# Antibody recognition of a Shimwellia tautomerase

A loop glutamate, approached by both antibody chains, distinguished the site studied on this tautomerase enzyme family protein from Shimwellia.

Target sequence: MPHIDVKYFPREVSSEEKEAIAAELCAVIQKHFQSKEGALSVTMGTVAPDNWKADVYDRIIHSPDLVKKPGYQM

Starting antibody Fv: VH: EVQLQQSGAELVRPGASVKLSCTASGFTIKDSTIHWVKQRPEQGLEWIGRIFPGTGKIRYAPKFQDKATITADTSSNTAYLQLSSLTSEDTAVYYCTRLGEISFEIDEYWGQGTTLTVSS VL: DIQMTQTTSSLSASLGDRVTISCRASQDIETVLNWYQQKPDGTVKLLIYYAKYLASGVPSRFSGSGSGTDYSLTISNLEQEDIATYFCQQGLVAPLTFGGGTKVEIK

In silico complex, binder last:
Amino acid sequence: MPHIDVKYFPREVSSEEKEAIAAELCAVIQKHFQSKEGALSVTMGTVAPDNWKADVYDRIIHSPDLVKKPGYQM
Amino acid sequence: EVQLQQSGAELVRPGASVKLSCTASGFTIKDSTIHWVKQRPEQGLEWIGRIFPGTGKIRYAPKFQDKATITADTSSNTAYLQLSSLTSEDTAVYYCTRLGEISFEIDEYWGQGTTLTVSS
Amino acid sequence: DIQMTQTTSSLSASLGDRVTISCRASQDIETVLNWYQQKPDGTVKLLIYYAKYLASGVPSRFSGSGSGTDYSLTISNLEQEDIATYFCQQGLVAPLTFGGGTKVEIK
């Protein structure tokens, strides 16, 4: 039951483009986990730049689950 | 060094079409968004549309939907703006500009502009 | 469409002055607001993104502020090279839209 949550800064992007992103992300997980398409879910939500440190960065930077470290510091 | 180099000035007759180019150096357009912007002399800026060259997805401002065609060729690292059925209202400077991933170390670049003159 | 309004189309100021340029959006743009500088030769450069963050290589005398619908650009110490037209632009909703511009001149 993999779930993918994408957080990003507010920006112009259409719902069709979000659906395309979700389809590609799901395809990667299906390939590596052999998950059925119906077991996958994707959310995409914005986080304002002023909230990024508290809502994203500080929550991930010391997490044992962090797989790819940010190339920036905050 | 990052650059967007635009094609030279154009003088064309009403009713014709023109294709303007925007060639990137110092980055790969496949990883970026390329926007086109119109500026008439001593007027504001109007967004024409943008392309994600990596996916080929395009979005136009409604007023340009039937006027403009945006394309990209990732092998030549070049984006294009084609304008059809030219009228005097199309006389303007046209800019290309890239938006990469917006982050705390953002680099946004504008081309030098291409002057299009439609002479009746 | 989101209308961007710069009520001041031109202003004159002296070298060393503090200059503030206003921009208003017709609806909340969630700080997705850029400021651009266009020099007299037509060269365009990003100054500020997301309302308040300086673009790379931009002098610290430039600053941005605002939220919701009301935004401003401030030049704390006007220099000769700052003679230009300044545009705001919202990047949240297509079509992306620009303010009408504010031309800054030295008197």

Structures and binding effects were all predicted computationally, not measured. Numbering is sequential along each chain; H: and L: mark heavy and light chain residues, and target residues have no prefix.

Initially, that glutamate, E12, formed salt bridges with H:R50 and H:R59, and H:R50 also reached the helical E17. The light chain lay against F9, P10, P49 and D50. Each variant was made from, and compared with, the current lead, at first the starting design.

## 1. H:99 and L:91

Replacing L with D at H:99 and G with A at L:91 was predicted to be neutral. Neither residue at H:99 engaged the target steadily. In CDR-L3, alanine gave up the glycine's backbone hydrogen bond with E12, apparently at little net cost. The lead was unchanged.

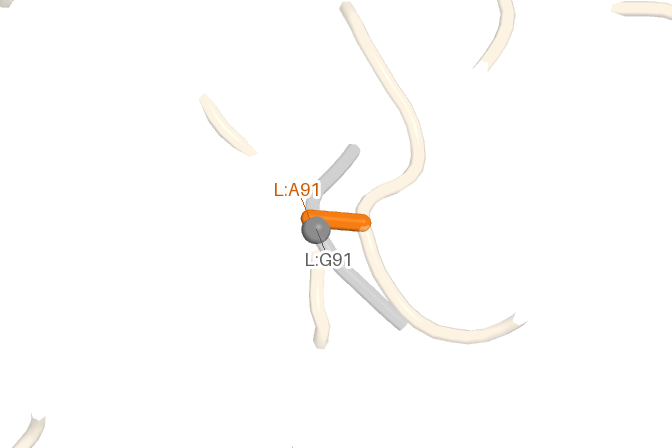
G to A at L:91, with no target residue near enough to draw; close-ups show old side chains gray, new ones orange and target residues blue. In every panel, a dashed line is a polar contact in that particular model; the text goes by what most predictions agree on, which may be fewer bonds.

## 2. H:50 and H:57

With R to H at H:50 and K to N at H:57, the modelled interface deteriorated sharply. These CDR-H2 residues had supplied salt bridges to E12 and E17 and packing against E17, respectively. No reliable pose emerged, but a short, largely uncharged histidine would plausibly serve two carboxylates poorly.

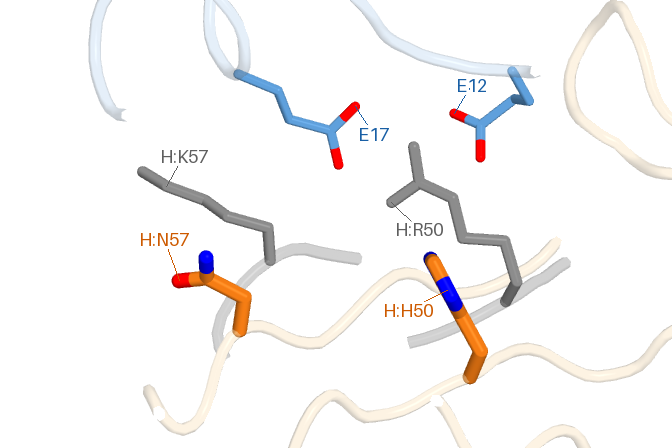
R to H at H:50 and K to N at H:57, with E12 and E17.

## 3. H:52 and H:103

F to R at H:52 with S to L at H:103 was predicted to be highly beneficial. Where phenylalanine had grazed R11 and E17, arginine formed salt bridges with E12 and E17 and hydrogen-bonded to the E12 backbone, despite the like charge of nearby R11. H:L103 brushed F9, and H:K57 gained a salt bridge with E16. Charge complementarity was the likeliest explanation, although the replacements were not separated. Both were carried into the new lead.

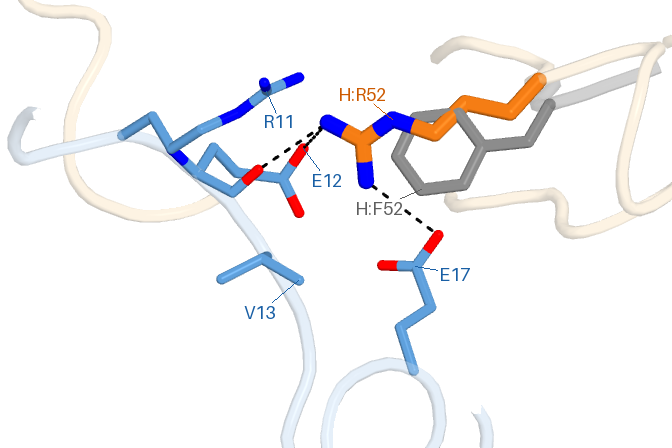
F to R at H:52, with R11, E12, V13 and E17.

## 4. H:52 and H:104

R to G at H:52 and F to W at H:104 made binding less likely, by the model. Glycine surrendered all the arginine's contacts, while the larger ring in CDR-H3 rested against Y72 instead of M74. Either change could have contributed.

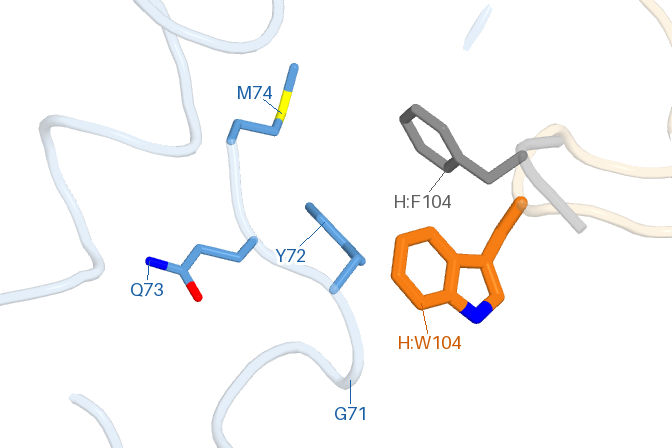
F to W at H:104, with G71, Y72, Q73 and M74.

## 5. H:57 and H:101

The modelled interface deteriorated with K to L at H:57 and E to D at H:101. Leucine still touched E17 but could not pair with E16, and the shorter acid in CDR-H3 lost the salt bridge to R11. Two ion pairs thus disappeared together, leaving their separate costs unknown.

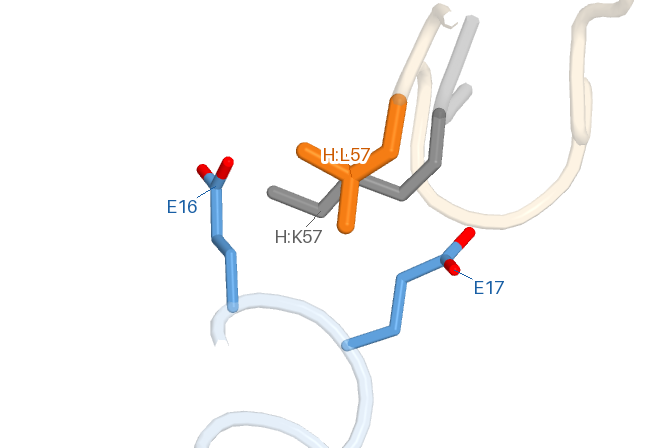
K to L at H:57, with E16 and E17.

## 6. H:59 and L:52

R to M at H:59 and K to H at L:52 were predicted to be tolerated, leaving the lead unchanged. Methionine only skimmed E12 and S14, while histidine exchanged a salt bridge with D50 for a hydrogen bond. Neither positive charge appeared essential.

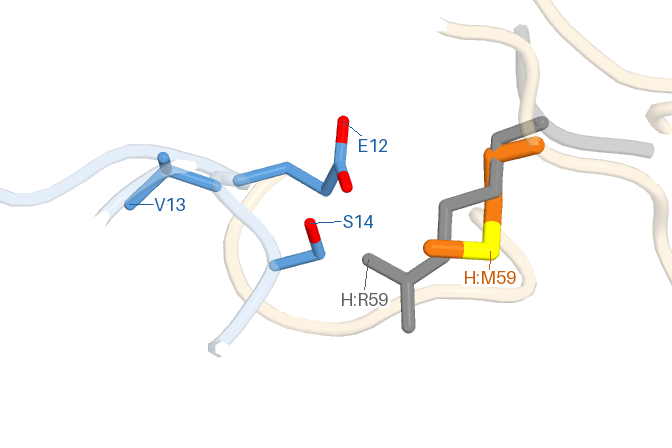
R to M at H:59, with E12, V13 and S14.

## 7. L:53 and L:92

Y to L at L:53 with L to D at L:92 was predicted to be deleterious. Removing the tyrosine cost a hydrogen bond to D50 and most contact with P49. Aspartate abandoned the leucine's packing against P10 and brought negative charge near E12, probably a poor exchange.

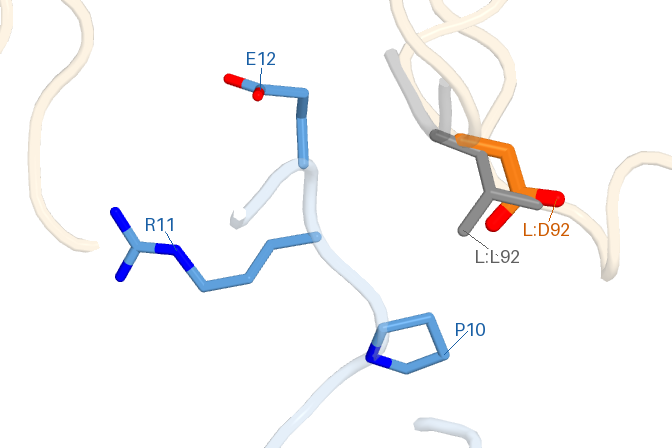
L to D at L:92, with P10, R11 and E12.

## 8. H:50 and L:30

By the model, R to K at H:50 and E to V at L:30 made binding far less likely. Lysine kept both salt bridges, and L:30 remained peripheral. However, H:R52 lost its bonds to E12, and H:K57 its contact with E17. Arginine's broad guanidinium group may have organized this network in a way that charge alone could not.

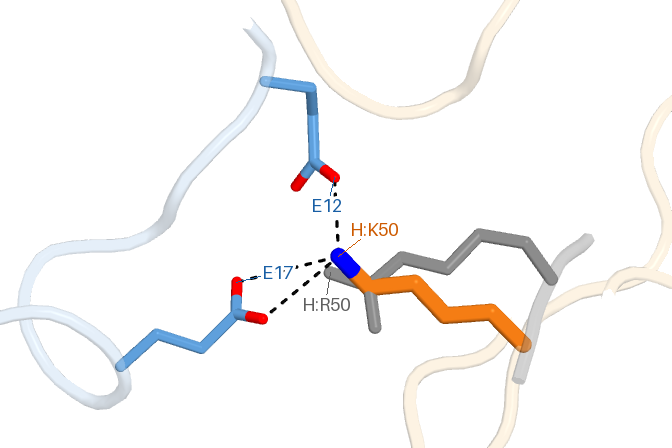
R to K at H:50, with E12 and E17.

## 9. L:32 and L:96

V to L at L:32 and L to D at L:96 were together predicted to be severely damaging. The larger CDR-L1 residue kept P10 and also reached R11. Aspartate lost the leucine's contact with E12, and the backbone bond from L:G91 vanished. Repulsion between the two acids was a plausible cause.

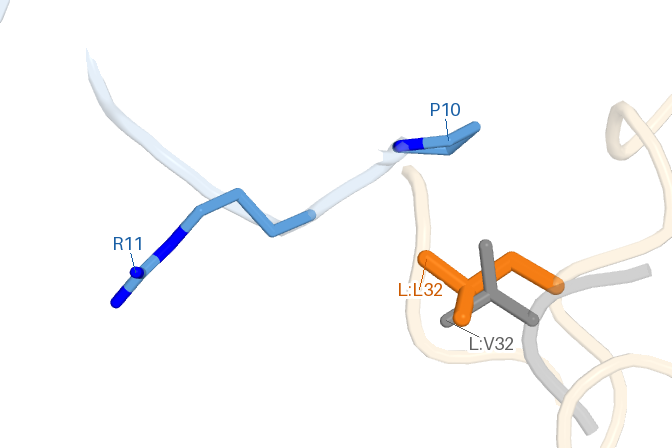
V to L at L:32, with P10 and R11.

## 10. L:50 and L:91

The modelled interface deteriorated greatly after Y to S at L:50 and G to Y at L:91. The CDR-L2 tyrosine had lain against F9 and P49 and hydrogen-bonded to the P10 backbone; serine merely grazed P49. L:Y91 preserved the backbone bond to E12, and L:Y53 gained one to the D50 backbone, but L:L92 left P10. Lost packing probably dominated.

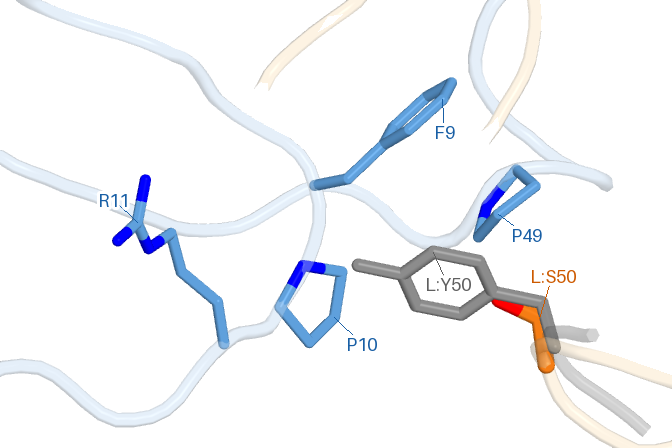
Y to S at L:50, with F9, P10, R11 and P49.

## 11. H:52 and L:92

R to I at H:52 with L to N at L:92 was predicted to be deleterious. Isoleucine, unable to form salt bridges, kept only slight contact with E17. Asparagine sat loosely beside P10, suggesting that the proline ring preferred a nonpolar neighbor.

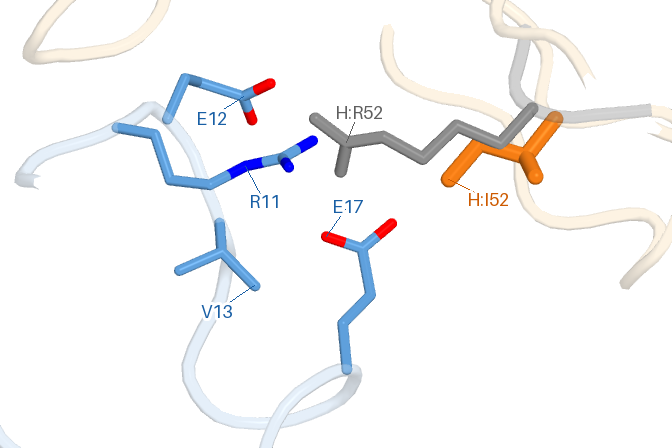
R to I at H:52, with R11, E12, V13 and E17.

## 12. H:101 and L:50

E to D at H:101 and Y to D at L:50 left the antibody much less likely to bind, by the model. This time H:D101 retained the bridge to R11. L:D50 lost the tyrosine's contacts with F9 and P10, and L:Y53 slipped from P49, again implicating the missing ring.

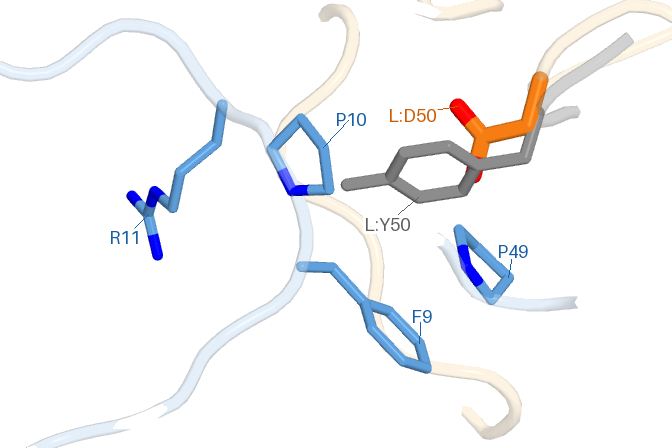
Y to D at L:50, with F9, P10, R11 and P49.

## 13. H:52 and L:31

With R to Y at H:52 and T to V at L:31, the modelled interface deteriorated. Tyrosine found no stable partner, and H:K57 lost its bridge to E16. Valine's new, marginal contact with P49 apparently could not compensate.

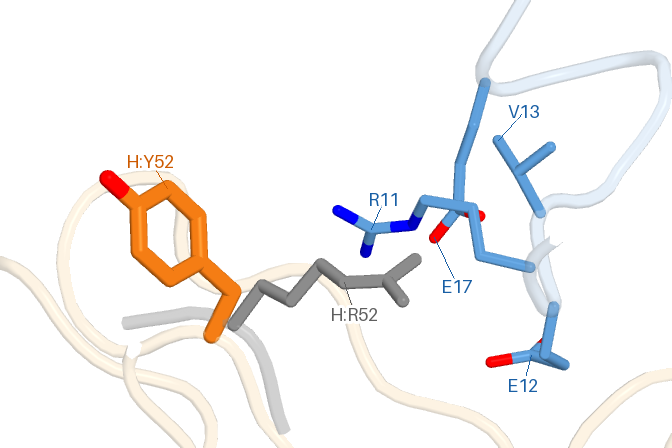
R to Y at H:52, with R11, E12, V13 and E17.

## 14. H:59 and L:31

R to E at H:59 with T to Q at L:31 was predicted to be strongly deleterious. No dependable pose was obtained, so the explanation remained tentative. L:T31 had made no steady contact, and methionine had been tolerated at H:59, pointing to repulsion from E12 rather than mere loss of a salt bridge.

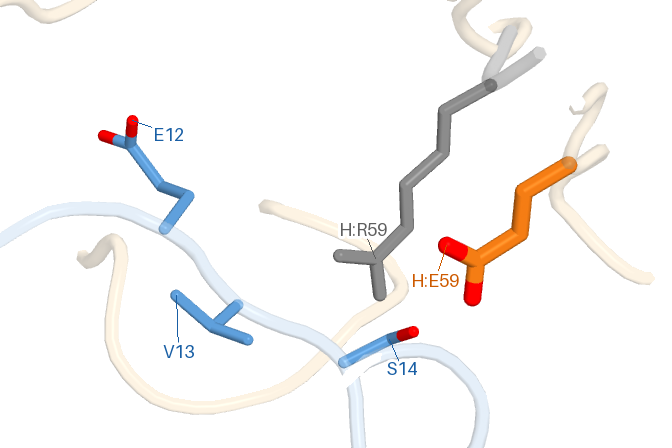
R to E at H:59, with E12, V13 and S14.

## 15. H:52 and H:101

R to H at H:52 and E to Y at H:101 were predicted to be damaging. Tyrosine replaced the ion pair with R11 by packing and a hydrogen bond, but histidine made no lasting contact. Every variant that removed H:R52 had fared worse, supporting its importance, although each carried a second replacement.

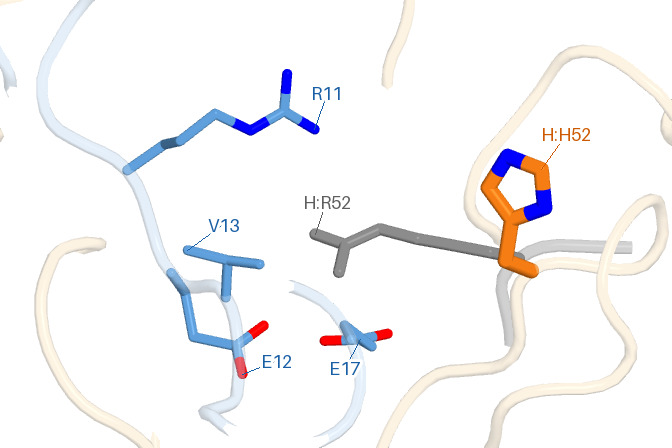
R to H at H:52, with R11, E12, V13 and E17.

## 16. H:53 and H:57

The modelled interface improved with P to V at H:53 and K to F at H:57. Phenylalanine gave up the E16 salt bridge but lay along the helix against E16, E17 and A20, a broader contact than lysine or leucine had made. H:53 stayed out of steady contact, though removing proline might have altered the loop. Both replacements were retained.

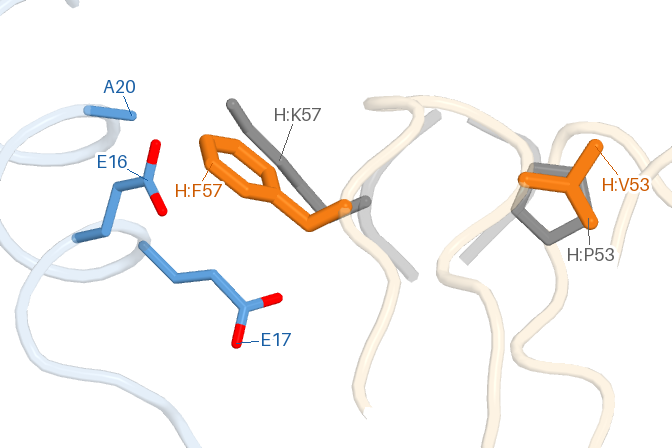
K to F at H:57 and P to V at H:53, with E16, E17 and A20.

## What the target favored

Variant 16 was the best overall, carrying H:R52, H:V53, H:F57 and H:L103. By the model it was far more likely to bind than the starting design, and its interface was predicted with moderate confidence.

Final antibody Fv: VH: EVQLQQSGAELVRPGASVKLSCTASGFTIKDSTIHWVKQRPEQGLEWIGRIRVGTGFIRYAPKFQDKATITADTSSNTAYLQLSSLTSEDTAVYYCTRLGEILFEIDEYWGQGTTLTVSS VL: DIQMTQTTSSLSASLGDRVTISCRASQDIETVLNWYQQKPDGTVKLLIYYAKYLASGVPSRFSGSGSGTDYSLTISNLEQEDIATYFCQQGLVAPLTFGGGTKVEIK

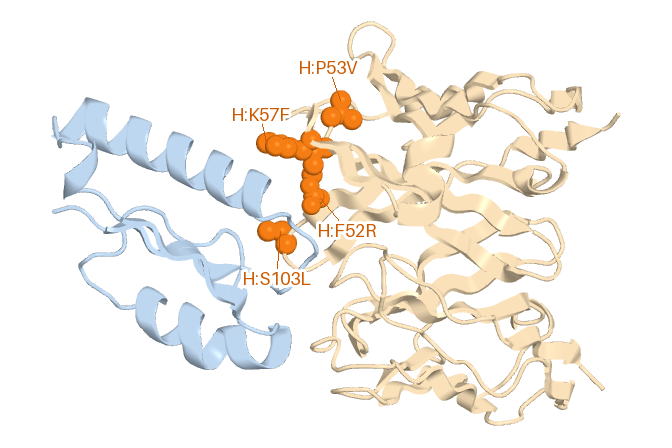
The final complex, with the target pale blue, the antibody pale orange and side chains differing from the start as orange spheres.

The predictions favored arginines at H:50 and H:52 to engage E12 and E17, with an aromatic ring at H:57 along the adjacent helix. Tyrosines at L:50 and L:53 suited the surface formed by F9, P10, P49 and D50. Nonpolar residues completed the interface: L:V32 and L:L92 at P10, L:L96 at E12, H:L103 at Y72, and H:F104 against F9, W52, Y72 and M74. Positive charge at H:59 and L:52 seemed optional.

Because replacements came in pairs, individual roles remained inferences. Within that limit, the predictions argued against exchanging either central arginine, even for lysine at H:50, against removing the light chain tyrosines, and against placing acids near E12 at H:59, L:92 or L:96.